The starting design was an 84-residue, three-helix minibinder that lay with its third helix against the target, a phage tail assembly protein from Pseudomonadota, or possibly one domain of it.

Target sequence: MAETATQKPGVLKEVKLPSGAQAIFYRRKGVALINAQRKAGGDSSRVAFALLSEIVEVDGKPCLMEDFDEMDLFDVMRLSEELGELGKSGQTPKP

Starting binder sequence: SKEEIEKIKKEAEDVKDKVEKKIKELENDEDGDEDLNKRLIKALKSASKKMQKAVKDFEDDPSNFFYYIQTLAYFGQLMKILKN

Predicted starting complex, target first:
């Protein structure tokens, strides 16, 4: 029986977006990138949104690649920035 | 792959040129929202610089998917700004 809530390792980070929405970035395996490339259909400019759709939930809800087209400009800019920073420090929970 | 590196390099050069053009448009936009335009110019400059670095890092080490993902992320950020 666990008396203490333990932070799950599936969450890389949580980000409060400029609009006030809450984004959660999940740890994903390499297949997420392959899936994103397939969803983007060879359009390199769309792969980022497809990858975000594999990694991120906004306000507890999964996103489709197309949702980012209608999302607030500054929210998308922040999500894209945070995506680019994920591997920089090896974003791992401390043991 | 070699084809993916060349594709990304070409696309990054095209985006760089569009970013430079957009920055000039925003700098010359006397009727627009000055604070928004300054914020967009700052974002364009920062993301373009980071994109160019990520592309070079990926070219130098193509097996490192971190650099590839960085390049894609900055692509997405820049294209979102450019479409507005």
């Amino acid at each position: 029986m666990a008396e203490t809530a333990t932070q799950k390792p599936g969450v890389l980070k949580e980000v409060k977006l400029p609009s006030g929405a809450q984004a959660i970035f999940y740890r994903r395996k390499g297949v997420a990138l392959i899936n994103a490339q397939r969803k983007a259909g060879g359009d390199s400019s769309r792969v980022a949104f497809a990858l975000l759709s594999e990694i991120v939930e906004v306000d507890g809800k999964p996103c489709l690649m197309e949702d980012f087209d209608e999302m607030d400009l500054f929210d998308v800019m922040r999500l894209s920035e945070e995506l680019g920073e994920l591997g920089k420090s090896g974003q791992t929970p401390k043991p | 792959s070699k084809e993916e590196i060349e594709k990304i390099k070409k696309e990054a050069e095209d985006v760089k040129d569009k970013v430079e053009k957009k920055i000039k448009e925003l700098e010359n936009d006397e009727d627009g929202d000055e604070d928004l335009n300054k914020r967009l110019i700052k974002a364009l400059k920062s993301a373009s610089k980071k994109m160019q670095k990520a592309v070079k890092d990926f070219e130098d080490d193509p097996s490192n998917f971190f650099y590839y993902i960085q390049t894609l992320a900055y692509f997405g950020q820049l294209m979102k700004i450019l479409k507005n």

Along that helix, binder residues Y68, I69, L72, A73 and I81 met the target's nonpolar L33, L51, V47, L83 and M77, respectively, while the binder's K80 hydrogen-bonded to the target backbone. Helix 2 rested L36 and R39 on the target's F74, and helix 1 supplied hydrogen bonds through K7 and E11. All structures and binding effects described here came from computation, not experiment. Each mutant was made from, and compared with, the best design so far, called the template.

If Q77Y were made in helix 3, the prediction ran, binding would probably be compromised. Glutamine had rested against the target's M77. Tyrosine kept that contact and reached the target's S80, but the binder's K80 lost its hydrogen bond to the backbone of target M71. The ring may have been too bulky to fit without disturbing its neighbors.

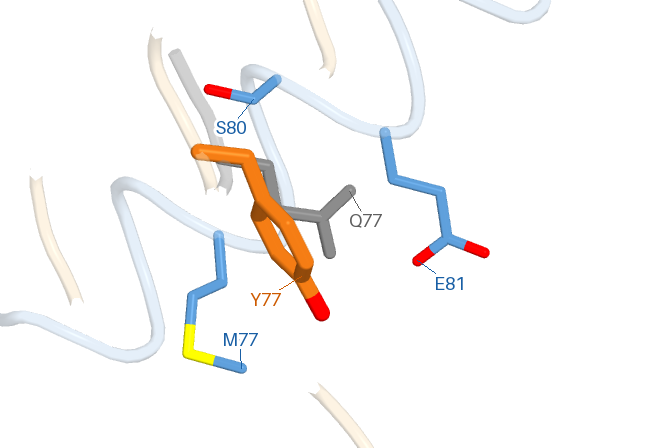
Q77Y, with the old side chain in gray, the new one in orange, and target residues M77, S80 and E81 in blue. The close-ups each come from a single predicted structure, whose polar contacts are dashed; only those that persist from model to model count as bonds in the text.

Following L72I, the modelled complex was more stable, and this mutant became the template. Both isomers lay against the target's V47, and the binder's F75 now also met the target's S45. Branching closer to the backbone perhaps seated this stretch of helix 3 more snugly while keeping it nonpolar.

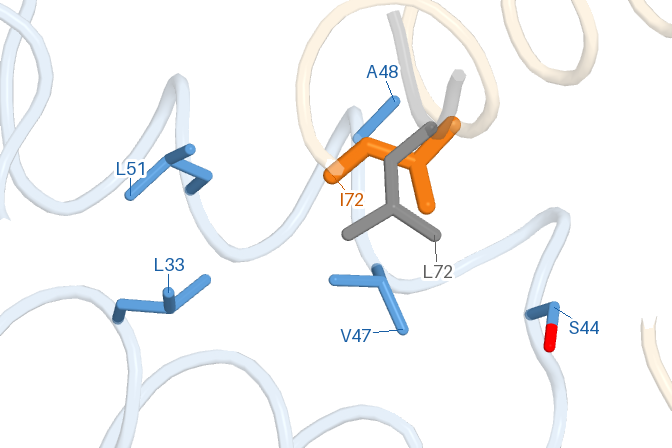
L72I among target residues L33, S44, V47, A48 and L51.

E11V, in helix 1, left the design a weaker predicted binder. Glutamate had formed a hydrogen bond with the target's S44, which valine only grazed. The binder's K83 no longer lay near the like charge of target R46, but that relief apparently did not make up for the missing bond.

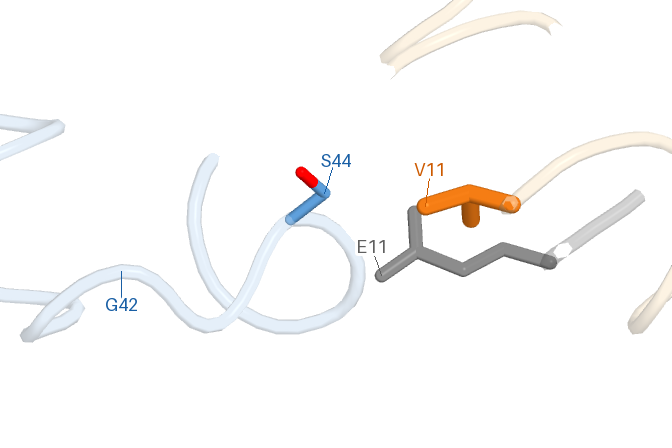
E11V beside target residues G42 and S44.

Examined in silico, Q77K looked like an improvement, and it was carried forward. Lysine lay against the target's M77 as glutamine had. Elsewhere, binder Q70 stopped packing against target G84, and binder E11 came near the like charge of target D43, so the contacts did not explain the gain. A slender, flexible chain may have suited this site better than the tyrosine ring.

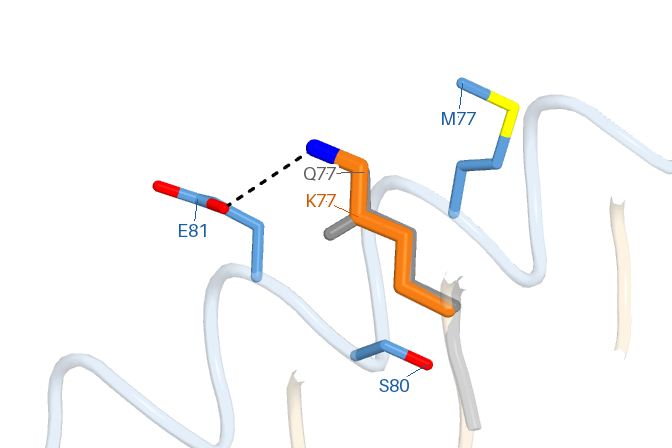
Q77K with target residues M77, S80 and E81.

Were Y68M and K77R made together, binding would be expected to suffer severely. In the template, Y68 had covered the target's L33 and hydrogen-bonded to its Q37, while K77 lay on its M77. The mutant could not be placed reliably on the target. Loss of the tyrosine ring and hydroxyl was a plausible cause, but could not be separated from the effect of arginine.

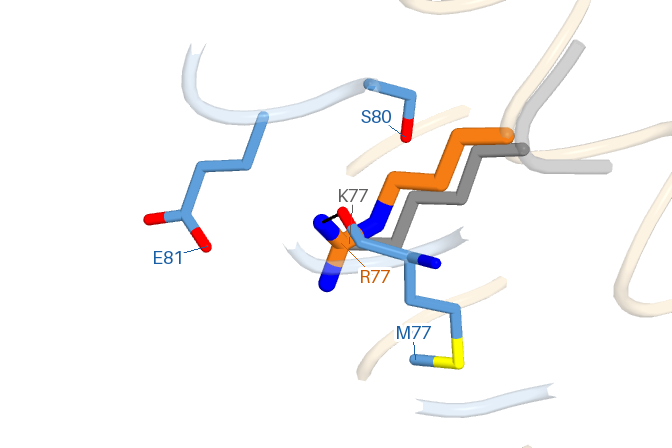
K77R with target residues M77, S80 and E81.

After I81E, the complex was predicted to be far less stable. Isoleucine, near the end of helix 3, had leaned on the target's M77, and with glutamate no dependable binding mode emerged. Pressing a carboxylate against methionine would presumably strip away its water and offer little in return.

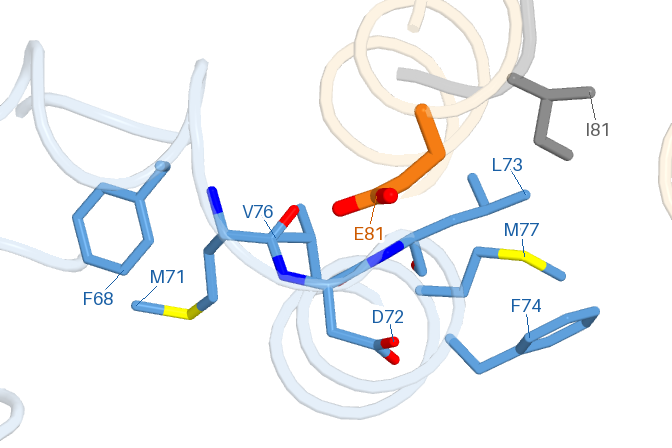
I81E, overlaid on the template's pose, near target residues L73, F74, V76 and M77.

G76T made the design a much weaker binder in the calculation. This helix 3 glycine had only brushed the target's S45, A48, F49 and S80, yet the threonine mutant found no convincing fit. The sparse contact probably marked a close approach between the proteins, with too little room for a branched side chain.

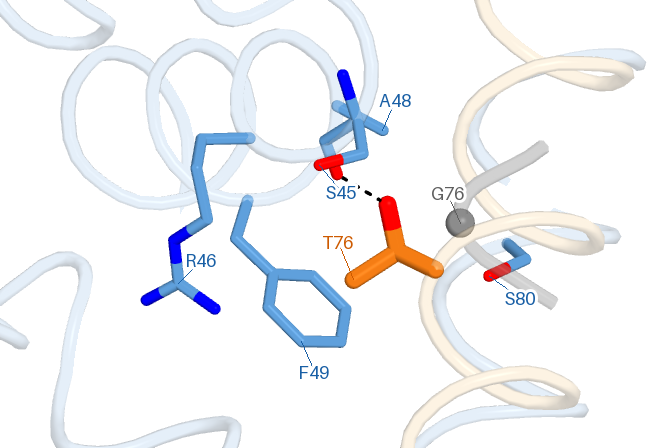
G76T among target residues S45, R46, A48, F49 and S80.

Assessed computationally, R39F with I81Y appeared to be a large step backward. R39 in helix 2 had lain against the target's F74, and I81 against its M77, whereas the mutant's placement was uncertain. Aromatic rings might seem suited to such partners, but either could have crowded the interface, and neither substitution was tested alone.

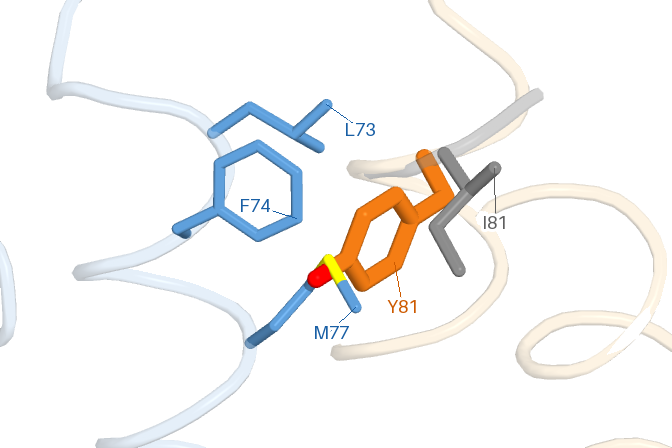
I81Y, overlaid on the template's pose, with target residues L73, F74 and M77.

If F75Y and L82I were introduced together, binding was predicted to improve, and both entered the template. Tyrosine retained the ring's contacts with the target's S44 and S45, a polar patch that might welcome a hydroxyl. Position 82 had no consistent target contact before or after. Binder L40 and I69 gained packing against target M77 and L51, respectively, and binder K50 formed a salt bridge with target E81. The like-charge approaches of binder E11 and K83 to the target disappeared, although so did the bond from K80 to the backbone of target M71. Neither substitution could take sole credit.

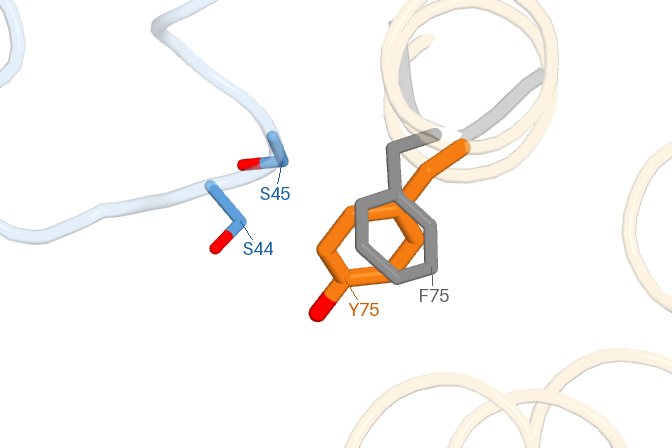
F75Y beside target residues S44 and S45.

Following F66N, the computed complex was more stable, and the substitution was retained. Asparagine, early in helix 3, met the target's G87 as phenylalanine had, and binder Q70 shifted from target G84 to G87 and K88. However, binder Y74 lost a hydrogen bond to target E85, and binder K50 approached the like charge of target K88. These mixed changes gave no clear explanation, though a large nonpolar ring seemed unnecessary here.

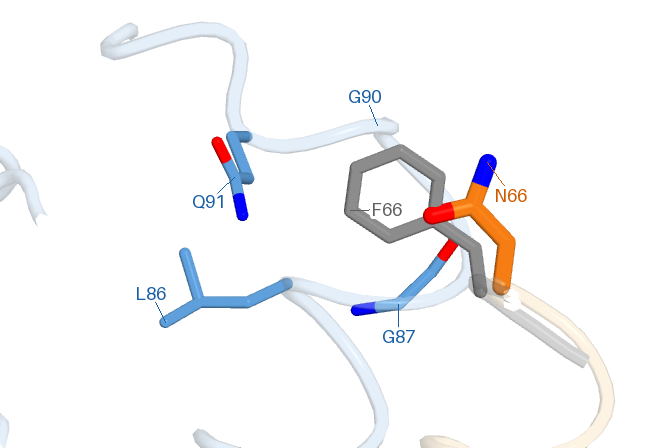
F66N near target residues L86, G87, G90 and Q91.

A73K left the design with much weaker predicted binding. Alanine had sat against the target's L83 in the middle of the interface, and the lysine mutant had no trustworthy bound arrangement. A space suited to a methyl group probably could not take a long, charged chain.

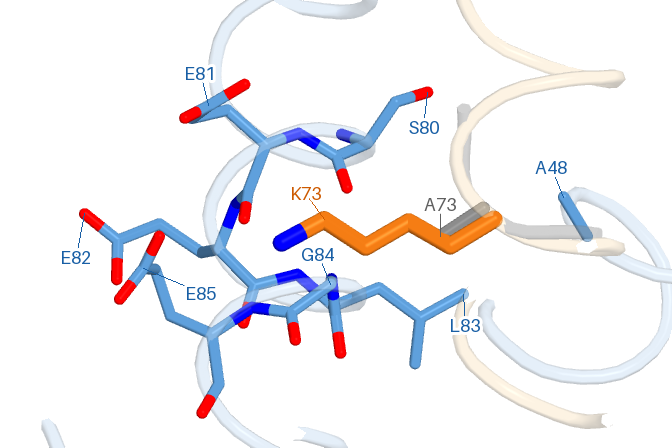
A73K, overlaid on the template's pose, near target residues A48, S80, L83 and G84.

Checked in silico, I81W looked like a major setback. Where isoleucine had fitted against the target's M77, tryptophan gave no well-defined complex. Together with the glutamate mutant, this suggested that the site needed moderate size as well as nonpolar character.

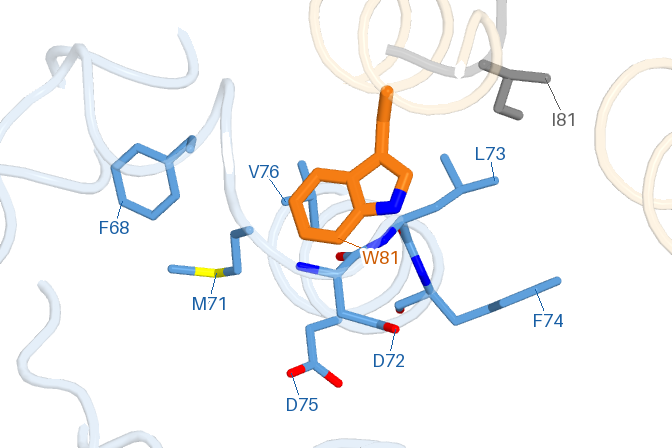
I81W, overlaid on the template's pose, near target residues M71, L73, F74 and V76.

If Y74D were made, the calculation indicated, binding would probably be badly compromised. This helix 3 tyrosine had lain over the target's G84 and hydrogen-bonded to its K88, and the mutant could not be positioned with confidence. Although aspartate can pair with lysine, it probably lacked both the reach and the flat face that let a ring cover a glycine.

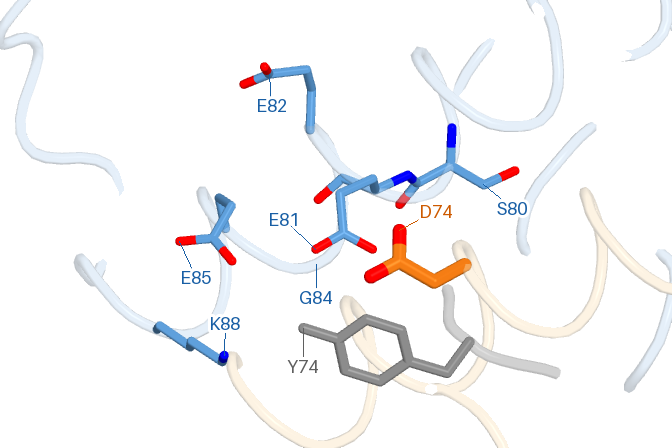
Y74D, overlaid on the template's pose, near target residues E81, G84, E85 and K88.

After I8L and N84Q, the modelled complex was about equally stable, and the template was kept. In helix 1, I8 had made no lasting target contact, and leucine merely skimmed the target's S44. Either amide at the binder's C terminus rested on the target's L73. Binder E4 lost a hydrogen bond to target Q37, with no evident net cost.

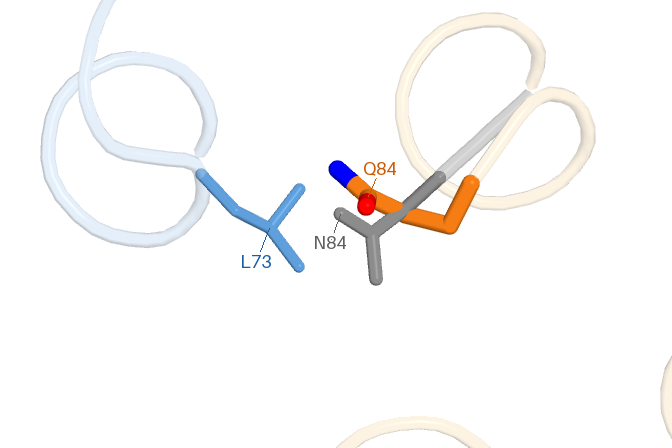
N84Q beside target residue L73.

M79V with N84Q left the design about as good a predicted binder, and neither was adopted. Valine in helix 3 preserved methionine's contact with the target's S45, and glutamine again met the target's L73. Both positions seemed to tolerate some change in length.

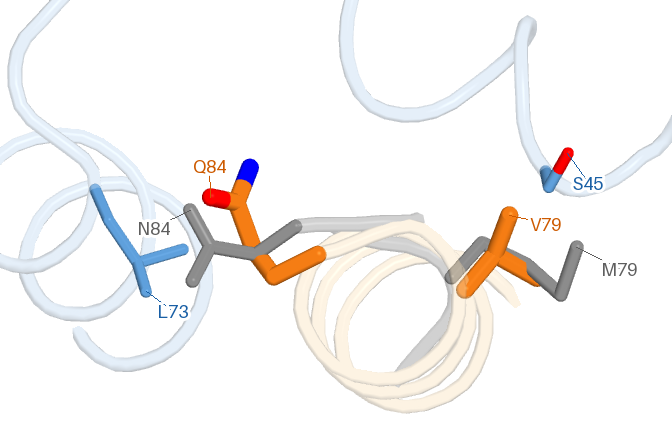
M79V and N84Q with target residues S45 and L73.

Evaluated by computation, A73F looked far worse than the template. Alanine had nestled against the target's L83, but phenylalanine yielded no credible placement. Since a nonpolar ring fared badly as lysine had, size was the likelier constraint than charge.

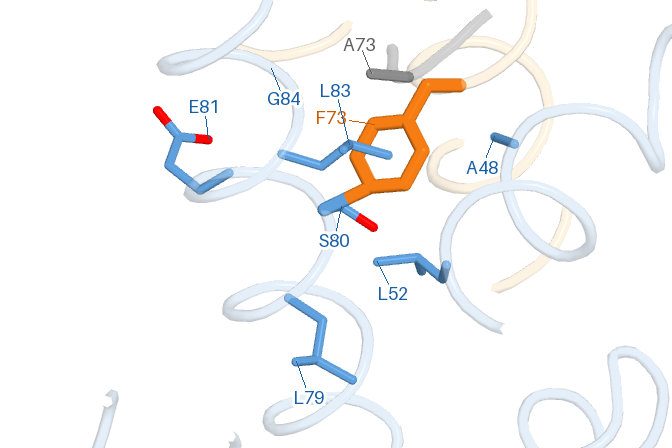
A73F among target residues A48, L52, L79, S80 and L83.

Were K80L made, binding would be expected to weaken, so lysine stayed. Its hydrocarbon stem had run along the target's F49, L73 and V76, while its amino group bonded to the backbone of target F68 and D69. Leucine kept L73 and V76 and added the target's M77, but lost F49 and the hydrogen bonds. A new contact between binder N66 and target G90 apparently did not compensate.

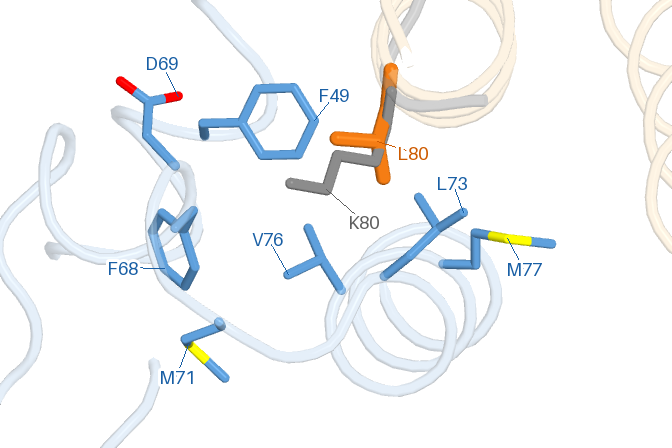
K80L among target residues F49, F68, D69, L73, V76 and M77.

The best design overall carried F66N, L72I, F75Y, Q77K and L82I, and was predicted to bind far better than the start, through a confidently modelled interface.

Final binder sequence: SKEEIEKIKKEAEDVKDKVEKKIKELENDEDGDEDLNKRLIKALKSASKKMQKAVKDFEDDPSNFNYYIQTIAYYGKLMKIIKN

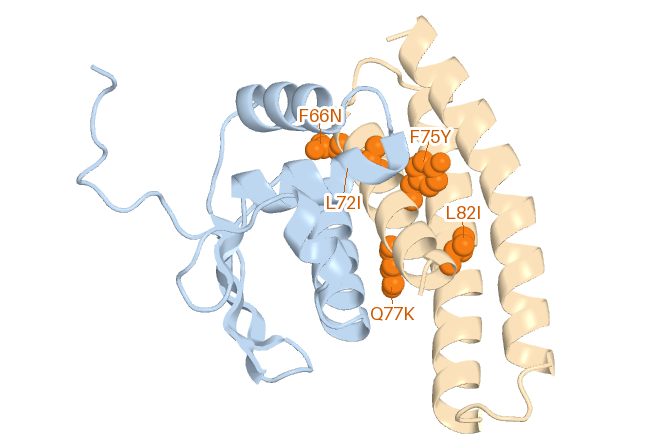
The final complex, with the target in pale blue, the binder in pale orange, and side chains that differ from the start as orange spheres.

Against this target, the predictions favored a closely fitted third helix, with small residues at binder positions 73 and 76 flanked by isoleucines at 69, 72 and 81. Tyrosines at 68 and 74 combined packing with hydrogen bonds, and another at 75, favored together with isoleucine at 82, faced the target's serines. Asparagine was preferred to phenylalanine at 66. Lysine suited 77 and 80, where its stem could pack while its tip, in the final model, reached the target's E81 or backbone, respectively. Support came from a hydrogen-bonding residue at binder position 11 and from helix 2, which covered the target's F74 and M77. The predictions disfavored enlarging 73 or 76, placing tyrosine at 77, putting an acid or a large ring at 81, shortening 74 to aspartate, and trading the hydrogen bonds at 11 or 80 for nonpolar contact.